# Exploring a nanobody interface with HigA

The target is a HigA family addiction module antidote protein from Gammaproteobacteria.

Target sequence: MTLVRSNKLPATHPGLIFKKRILEAHDLTVSEAAKKMHINRPHLNNFSTGKVSVTVPLAMKLEKSTGISAGFWLNLQKTYDLFINRNLIIDCEPLFNLKTA

Starting nanobody, with each chain numbered sequentially: EVQLVESGGRLVRTGGSLRLSCAASGFTSSINVMGWFRQAPGKEREVVAAIDFFGFFTWHADFVKGRFTISRDNAKNTVYLQMNSLKPEDTAVYYCAALAGSPSGRGGGLSDYWGQGTQVTVSS

A model of the two together, with the target as the first chain:
Amino acid sequence: MTLVRSNKLPATHPGLIFKKRILEAHDLTVSEAAKKMHINRPHLNNFSTGKVSVTVPLAMKLEKSTGISAGFWLNLQKTYDLFINRNLIIDCEPLFNLKTA
Amino acid sequence: EVQLVESGGRLVRTGGSLRLSCAASGFTSSINVMGWFRQAPGKEREVVAAIDFFGFFTWHADFVKGRFTISRDNAKNTVYLQMNSLKPEDTAVYYCAALAGSPSGRGGGLSDYWGQGTQVTVSS
């Protein structure tokens, strides 16, 4: 009745959140952050502009360097991925009888 | 128990203002995005506005741009929808929705959460 798939909520790429919440909020350039995080600068730049996804290694570096849990960053990525794929046609059948929550 | 509780829906006149609230409780993990949907009789539910966990990025549907503003109070874990310049076509049940990580953590699942809805009626 009231169930609507939450993947229709517009979601922001975690890299843009990182840019705003971490880089801009602490007056850090991508170069400065990449040096401290021991990460390839082009890779961090692509992340901060929303071009590459959070991976587990990146999430763990984000946790250690920002204090915000790896799980948080990975969940933001899942939210974003579900949103951008919201219109995919999924061709499959239920494995068993499903009940609506 | 995870809950979203909407409040603030009522009857207002055309041109009036109203603020809806959605209080979130029982979440053990962060809420990735929250938002408002609305459903008028005989119509499909449509997204009205959304806001990220930190409140830096908001999204508003074109049909409410300039009139409605989504915001959040992180200390209260509450999201608001300020509705100005209301029109009769804004009459609908407004639902709060959230997408958050599953409390179980296994498999890294995301779960949808919905409030019960609050009625907004705009009279001519």

All structures and binding effects here are computed predictions, untested by experiment.

## Round 1

The first replacement is F to T at position 54, in the binder's CDR2 loop, where phenylalanine rests against target I17, R21 and F72. There is reason to expect weaker binding. No reliable pose emerges, perhaps because threonine is too small to cover this largely hydrophobic patch. The starting design remains the reference, the best so far.

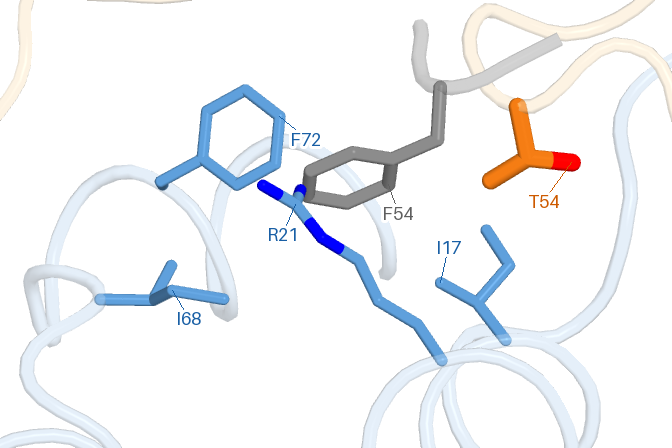
F to T at position 54, with the old side chain gray, the new one orange, and target I17, R21, I68 and F72 blue. The close-ups each come from a single predicted structure, whose polar contacts are dashed; a bond that most other predictions lack is treated as absent in the text.

## Round 2

Next comes F to Y at position 53, a CDR2 site touching target F72. With this replacement, predicted binding should stay about the same. Tyrosine keeps the contact, suggesting that its hydroxyl adds little. The reference stands.

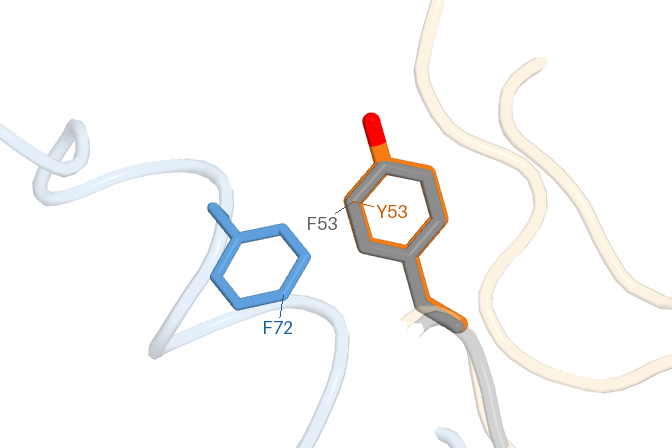
F to Y at position 53, beside target F72.

## Round 3

Three replacements arrive together: G to M at position 35 in CDR1, and A to S at 98 and L to K at 99 in CDR3. The glycine grazes target L9, the alanine grazes S6 and L9, and the leucine meets T79.

The predicted outcome is a steep decline, with no dependable pose. Methionine may crowd the interface, or lysine may bury a charge.

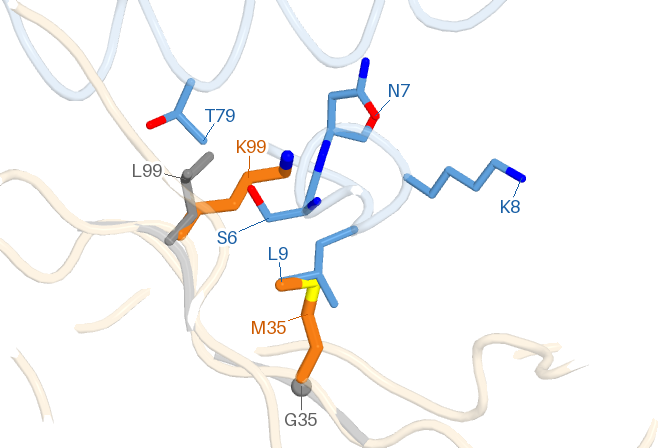
L to K at 99 and G to M at 35, overlaid on the earlier pose with target S6, N7, K8, L9 and T79.

## Round 4

This round combines N to Y at position 32 (CDR1), F to Y at 53 and D to Y at 112 (CDR3). The asparagine touches target L76 and hydrogen-bonds to N75 and T79, the phenylalanine meets F72, and the aspartate hydrogen-bonds to S6.

The combination improves predicted binding and becomes the reference. Binder Y32 spans target F72, N75 and L76, hydrogen-bonding to N75. Binder Y112 lies against target K8 and L9, bonding to the latter's backbone. These broad rings with polar tips probably supply the gain, since position 53 keeps its contact and was neutral alone.

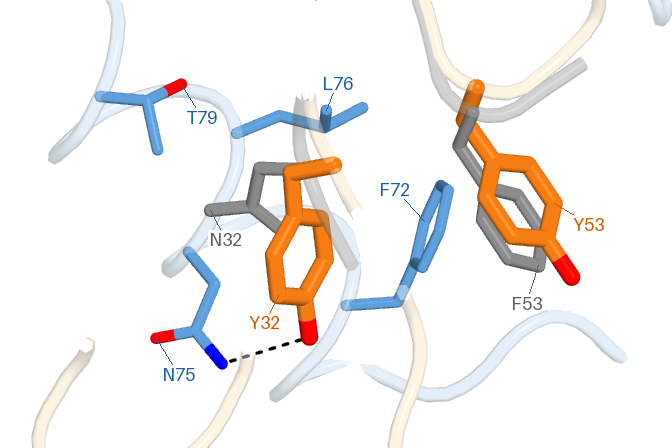
N to Y at 32 and F to Y at 53, with target F72, N75, L76 and T79.

## Round 5

The replacements are Y to L at position 32, L to Y at 110 and Y to D at 112. The outgoing tyrosines hold the contacts just described, while the CDR3 leucine touches target N75 and K78.

Carrying these, the nanobody is predicted to bind far more weakly than the reference. Its placement is uncertain, plausibly because two contacting rings disappear together.

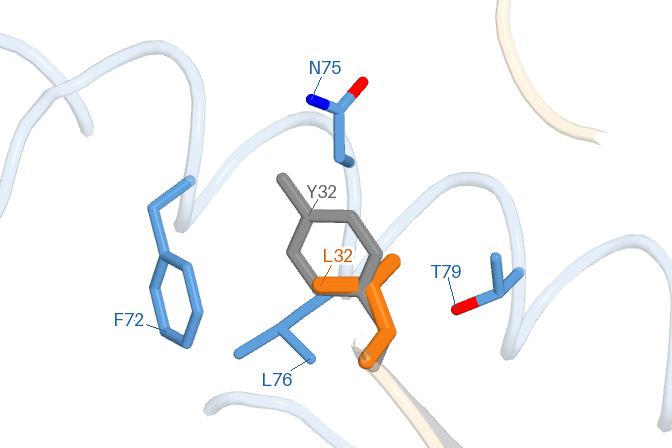
Y to L at 32, with target F72, N75, L76 and T79.

## Round 6

Here F to D at position 56 joins F to H at 57 and Y to M at 112. The first CDR2 phenylalanine touches target K20 and R21, the second T12, L16, I17 and K20. The tyrosine meets target K8 and L9.

There is reason to expect much weaker binding. No clear pose forms, and polar histidine may be a poor partner for target L16 and I17.

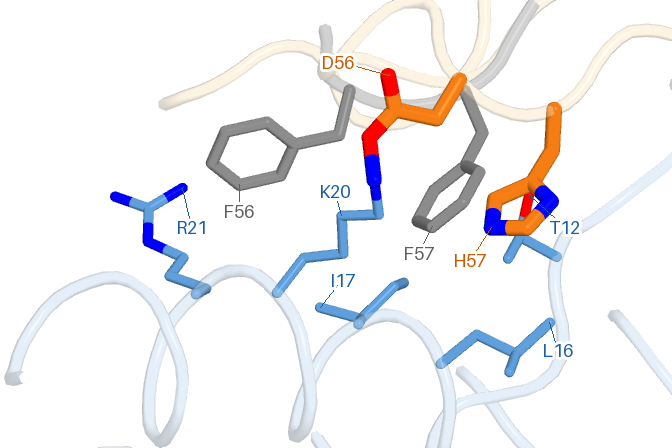
F to H at 57 and F to D at 56, with target T12, L16, I17, K20 and R21.

## Round 7

L to V at position 99 shortens a side chain touching target T79. With it applied, predicted binding strengthens, making this the reference. Valine retains that contact, while binder Y112 loses its packing and hydrogen bond with target L9. The contacts do not explain the gain.

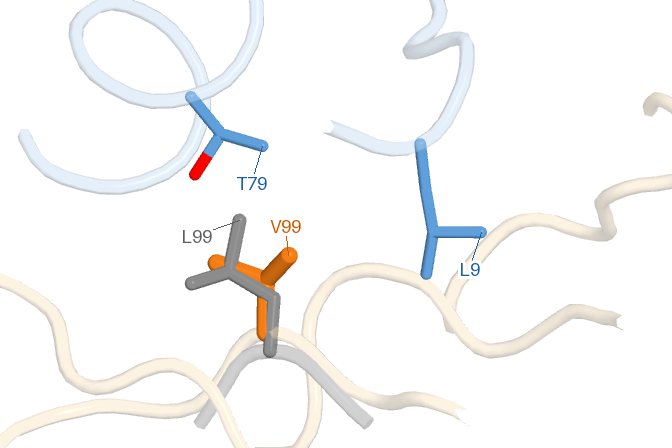
L to V at 99, with target L9 and T79.

## Round 8

The binder receives V to I at position 33, D to L at 52 and Y to F at 53. The CDR1 valine contacts target L9 and A11, the aspartate brushes T12 and I17, and the tyrosine meets F72.

The computed outcome is a large decline, without a trustworthy pose. Position 53 accepted either ring earlier, so suspicion falls on added bulk at 33 or lost polarity at 52.

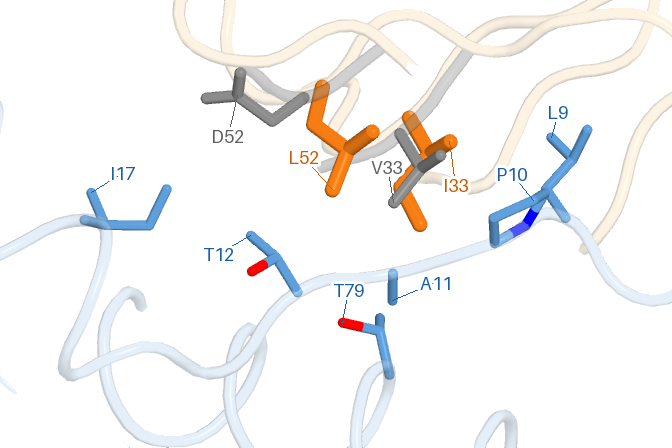
V to I at 33 and D to L at 52, with target L9, P10, A11, T12, I17 and T79.

## Round 9

G to R at position 35 accompanies A to G at 50 and F to H at 54. The glycine skims target L9, the CDR2 alanine touches L9 and P10, and the phenylalanine covers I17, R21 and F72.

Together they sharply weaken predicted binding and leave the pose unresolved. Each could disrupt hydrophobic packing, through charge, a gap or polarity.

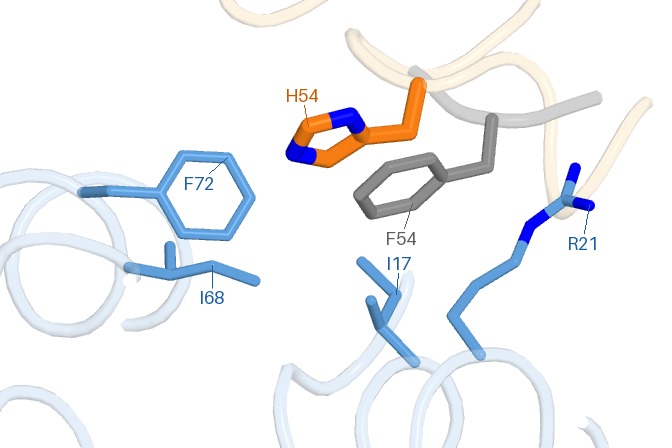
F to H at 54, with target I17, R21, I68 and F72.

## Round 10

Next are M to V at position 34, F to W at 54 and A to F at 97. The CDR1 methionine grazes target L9, the CDR3 alanine rests on it, and the phenylalanine covers I17, R21 and F72.

This variant is expected to be a far weaker binder. It has no reliable placement, possibly because the larger side chains do not fit.

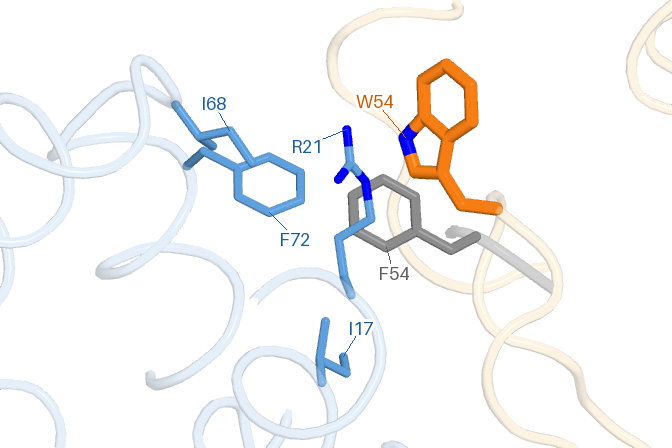
F to W at 54, overlaid on the earlier pose with target I17, R21, I68 and F72.

## Round 11

This round tries Y to I at position 32, A to D at 98 and G to N at 109. The tyrosine spans target F72, N75 and L76, the alanine brushes L9, and the CDR3 glycine skims N75 and K78.

Much weaker binding is expected, and the pose is uncertain. Isoleucine's lack of a ring and a hydroxyl may contribute.

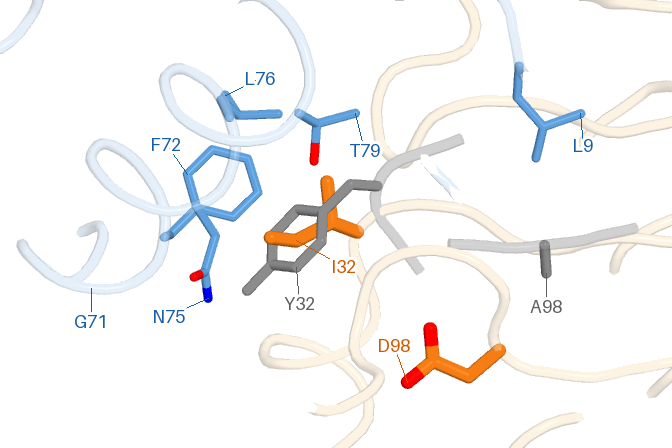
Y to I at 32 and A to D at 98, with target L9, G71, F72, N75, L76 and T79.

## Round 12

Y to E at position 32 comes with D to N at 52 and F to I at 56. The tyrosine lies along the target helix around N75, the aspartate grazes T12 and I17, and the phenylalanine meets K20 and R21.

With these applied, modeled binding weakens greatly. No convincing pose appears, perhaps partly because glutamate puts charge beside hydrophobic target F72 and L76.

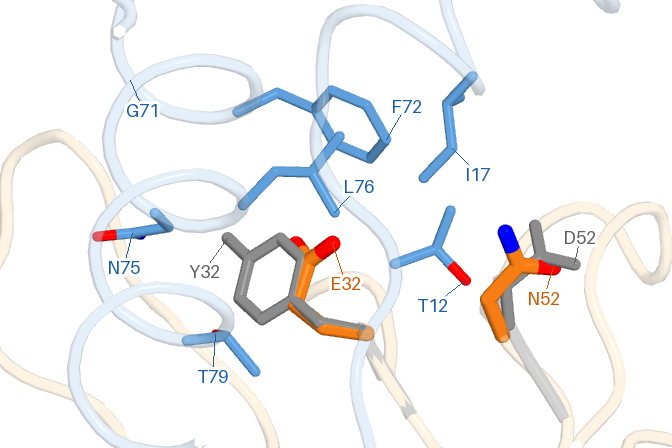
Y to E at 32 and D to N at 52, overlaid on the earlier pose with target T12, I17, G71, F72, N75, L76 and T79.

## Round 13

The binder takes F to D at position 56, W to E at 59 and A to T at 98. The phenylalanine contacts target K20 and R21, the CDR2 tryptophan rests on P10, and the alanine brushes L9.

The predicted outcome is an improvement, giving a new reference. Binder D56 still touches target K20 and forms a salt bridge with R21, while positions 59 and 98 keep their contacts. Binder F54 gains a backbone hydrogen bond to target R21, and binder V99 reaches target L9.

Charge pairing is a plausible reason, though no replacement is isolated. The same aspartate appeared in round 6, suggesting that its companions caused that decline.

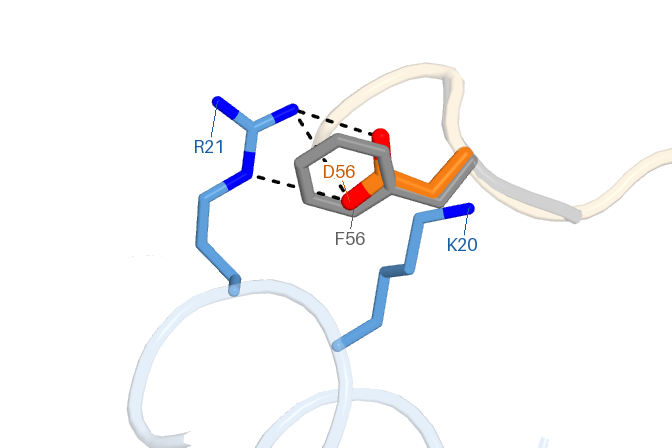
F to D at 56, with target K20 and R21.

## Round 14

CDR3 receives A to F at position 97, T to W at 98 and G to A at 109. The first two sites lightly touch target L9, the third K78.

These replacements greatly weaken predicted binding, leaving no settled pose. Two bulky neighbors may distort the base of the loop.

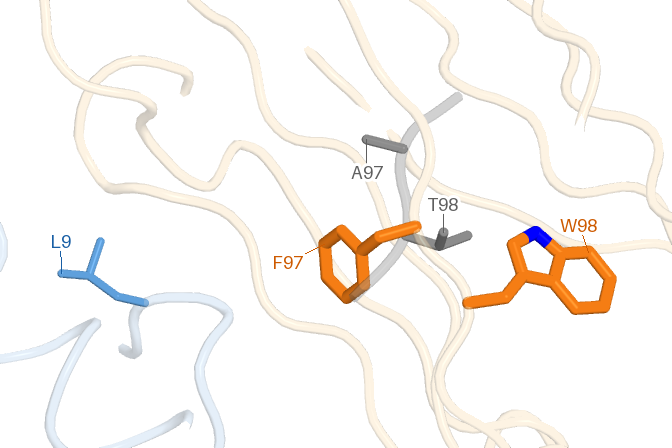
A to F at 97 and T to W at 98, near target L9.

## Round 15

S to Y at position 30 joins G to D at 35 and D to P at 56. The CDR1 serine grazes target F72, the glycine skims L9, and the aspartate engages K20 and R21.

Carrying these, the nanobody is predicted to bind far more weakly, with no dependable pose. Proline cannot form the salt bridge, and position 35 may lack room for aspartate.

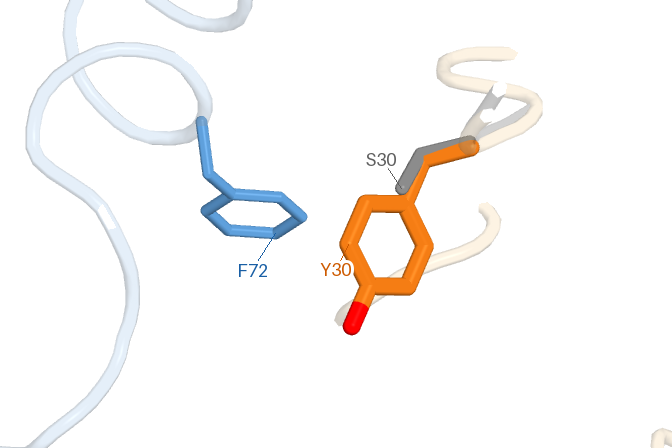
S to Y at 30, overlaid on the earlier pose with target F72.

## Round 16

The replacements are Y to Q at position 32, D to W at 56 and Y to T at 112. These sites respectively contact the target helix around N75, the basic pair K20 and R21, and S6.

There is reason to expect much weaker binding. The pose is unresolved, and losing both tyrosines and the salt bridge is a likely cause.

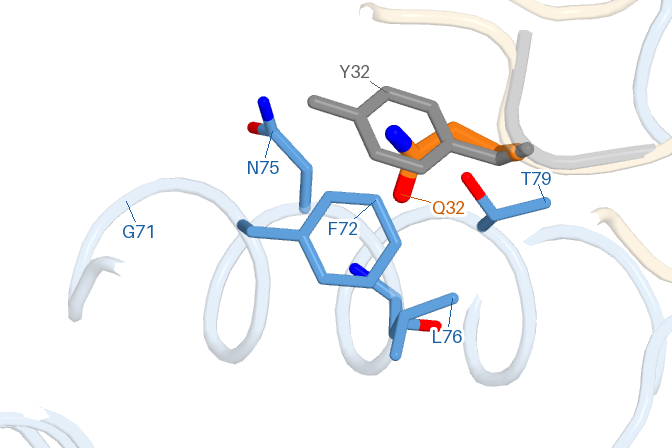
Y to Q at 32, with target G71, F72, N75, L76 and T79.

## Round 17

Y to H at position 32 accompanies L to Y at 110 and Y to S at 112. The first site touches target F72, N75 and L76, the second N75, K78 and T79, and the third S6.

With these applied, predicted binding weakens sharply. Binder Y110 hydrogen-bonds to target N75 but loses T79, and binder H32 misses target F72. Binder S112 still meets target S6, while binder G108 loses its backbone bond to target K78. The losses apparently outweigh the new contacts.

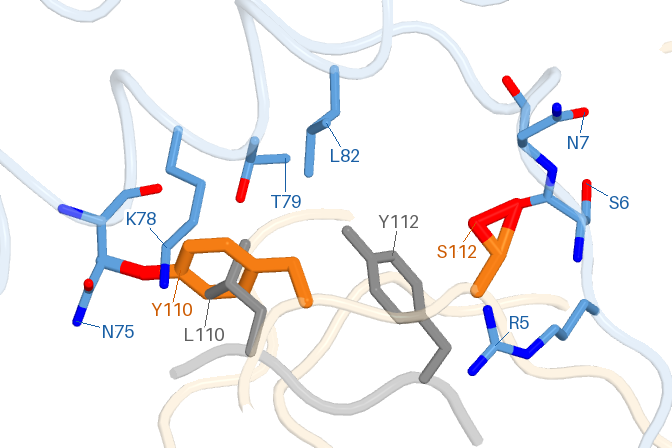
L to Y at 110 and Y to S at 112, with target R5, S6, N7, N75, K78, T79 and L82.

## Round 18

This round combines Y to N at position 32, G to A at 109 and Y to H at 113. The first site spans target F72, N75 and L76, the second brushes K78, and the third, in CDR3, has no consistent contact.

The computed outcome is a large decline. Binder N32 hydrogen-bonds to target N75 and T79 but misses F72, and binder V33 and V99 lose target A11 and L9 respectively. Lost packing may be responsible, though the other replacements could alter CDR3's shape.

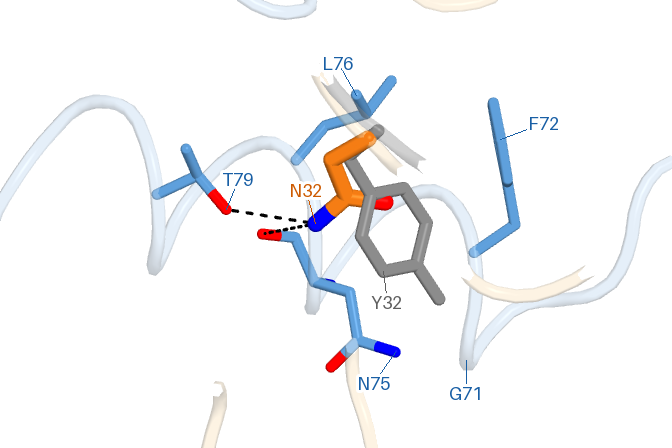
Y to N at 32, with target G71, F72, N75, L76 and T79.

## The resulting design

The round 13 design is best overall, with far better predicted binding than the start. It carries Y32, Y53 and Y112 from round 4, V99 from round 7, and D56, E59 and T98 from round 13.

Final sequence: EVQLVESGGRLVRTGGSLRLSCAASGFTSSIYVMGWFRQAPGKEREVVAAIDYFGDFTEHADFVKGRFTISRDNAKNTVYLQMNSLKPEDTAVYYCATVAGSPSGRGGGLSYYWGQGTQVTVSS

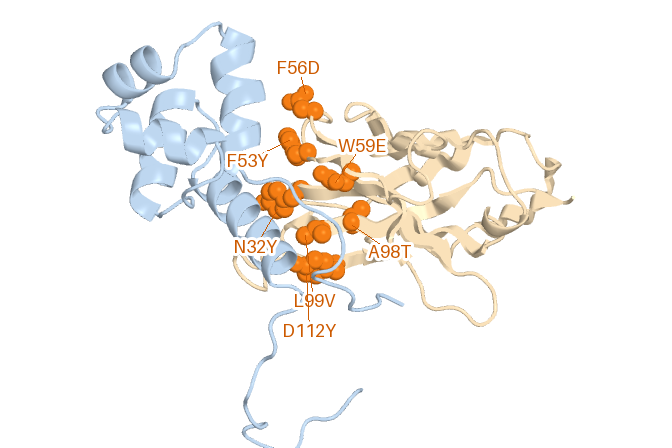
The final complex, with the target pale blue, the binder pale orange and side chains that differ from the start as orange spheres.

## What this target wants

The predictions favor aromatic side chains against the target's helices: tyrosine at binder position 32 for packing and hydrogen bonding, either phenylalanine or tyrosine at 53, and phenylalanines at 54 and 57 around target I17. Beside them, aspartate at 56 appears to suit target K20 and R21.

Around target L9 and P10, they favor compact binder residues such as V33, G35, A50, A97 and V99, the last preferred over leucine in a direct comparison. Binder L110 and the G108 backbone hold target K78, while binder Y112 meets target S6.

The predictions discourage threonine at 54, removing the tyrosine at 32, and large or charged residues at 35, 97 or 98. Apart from the first, these warnings come from combined replacements, so each position's share remains uncertain.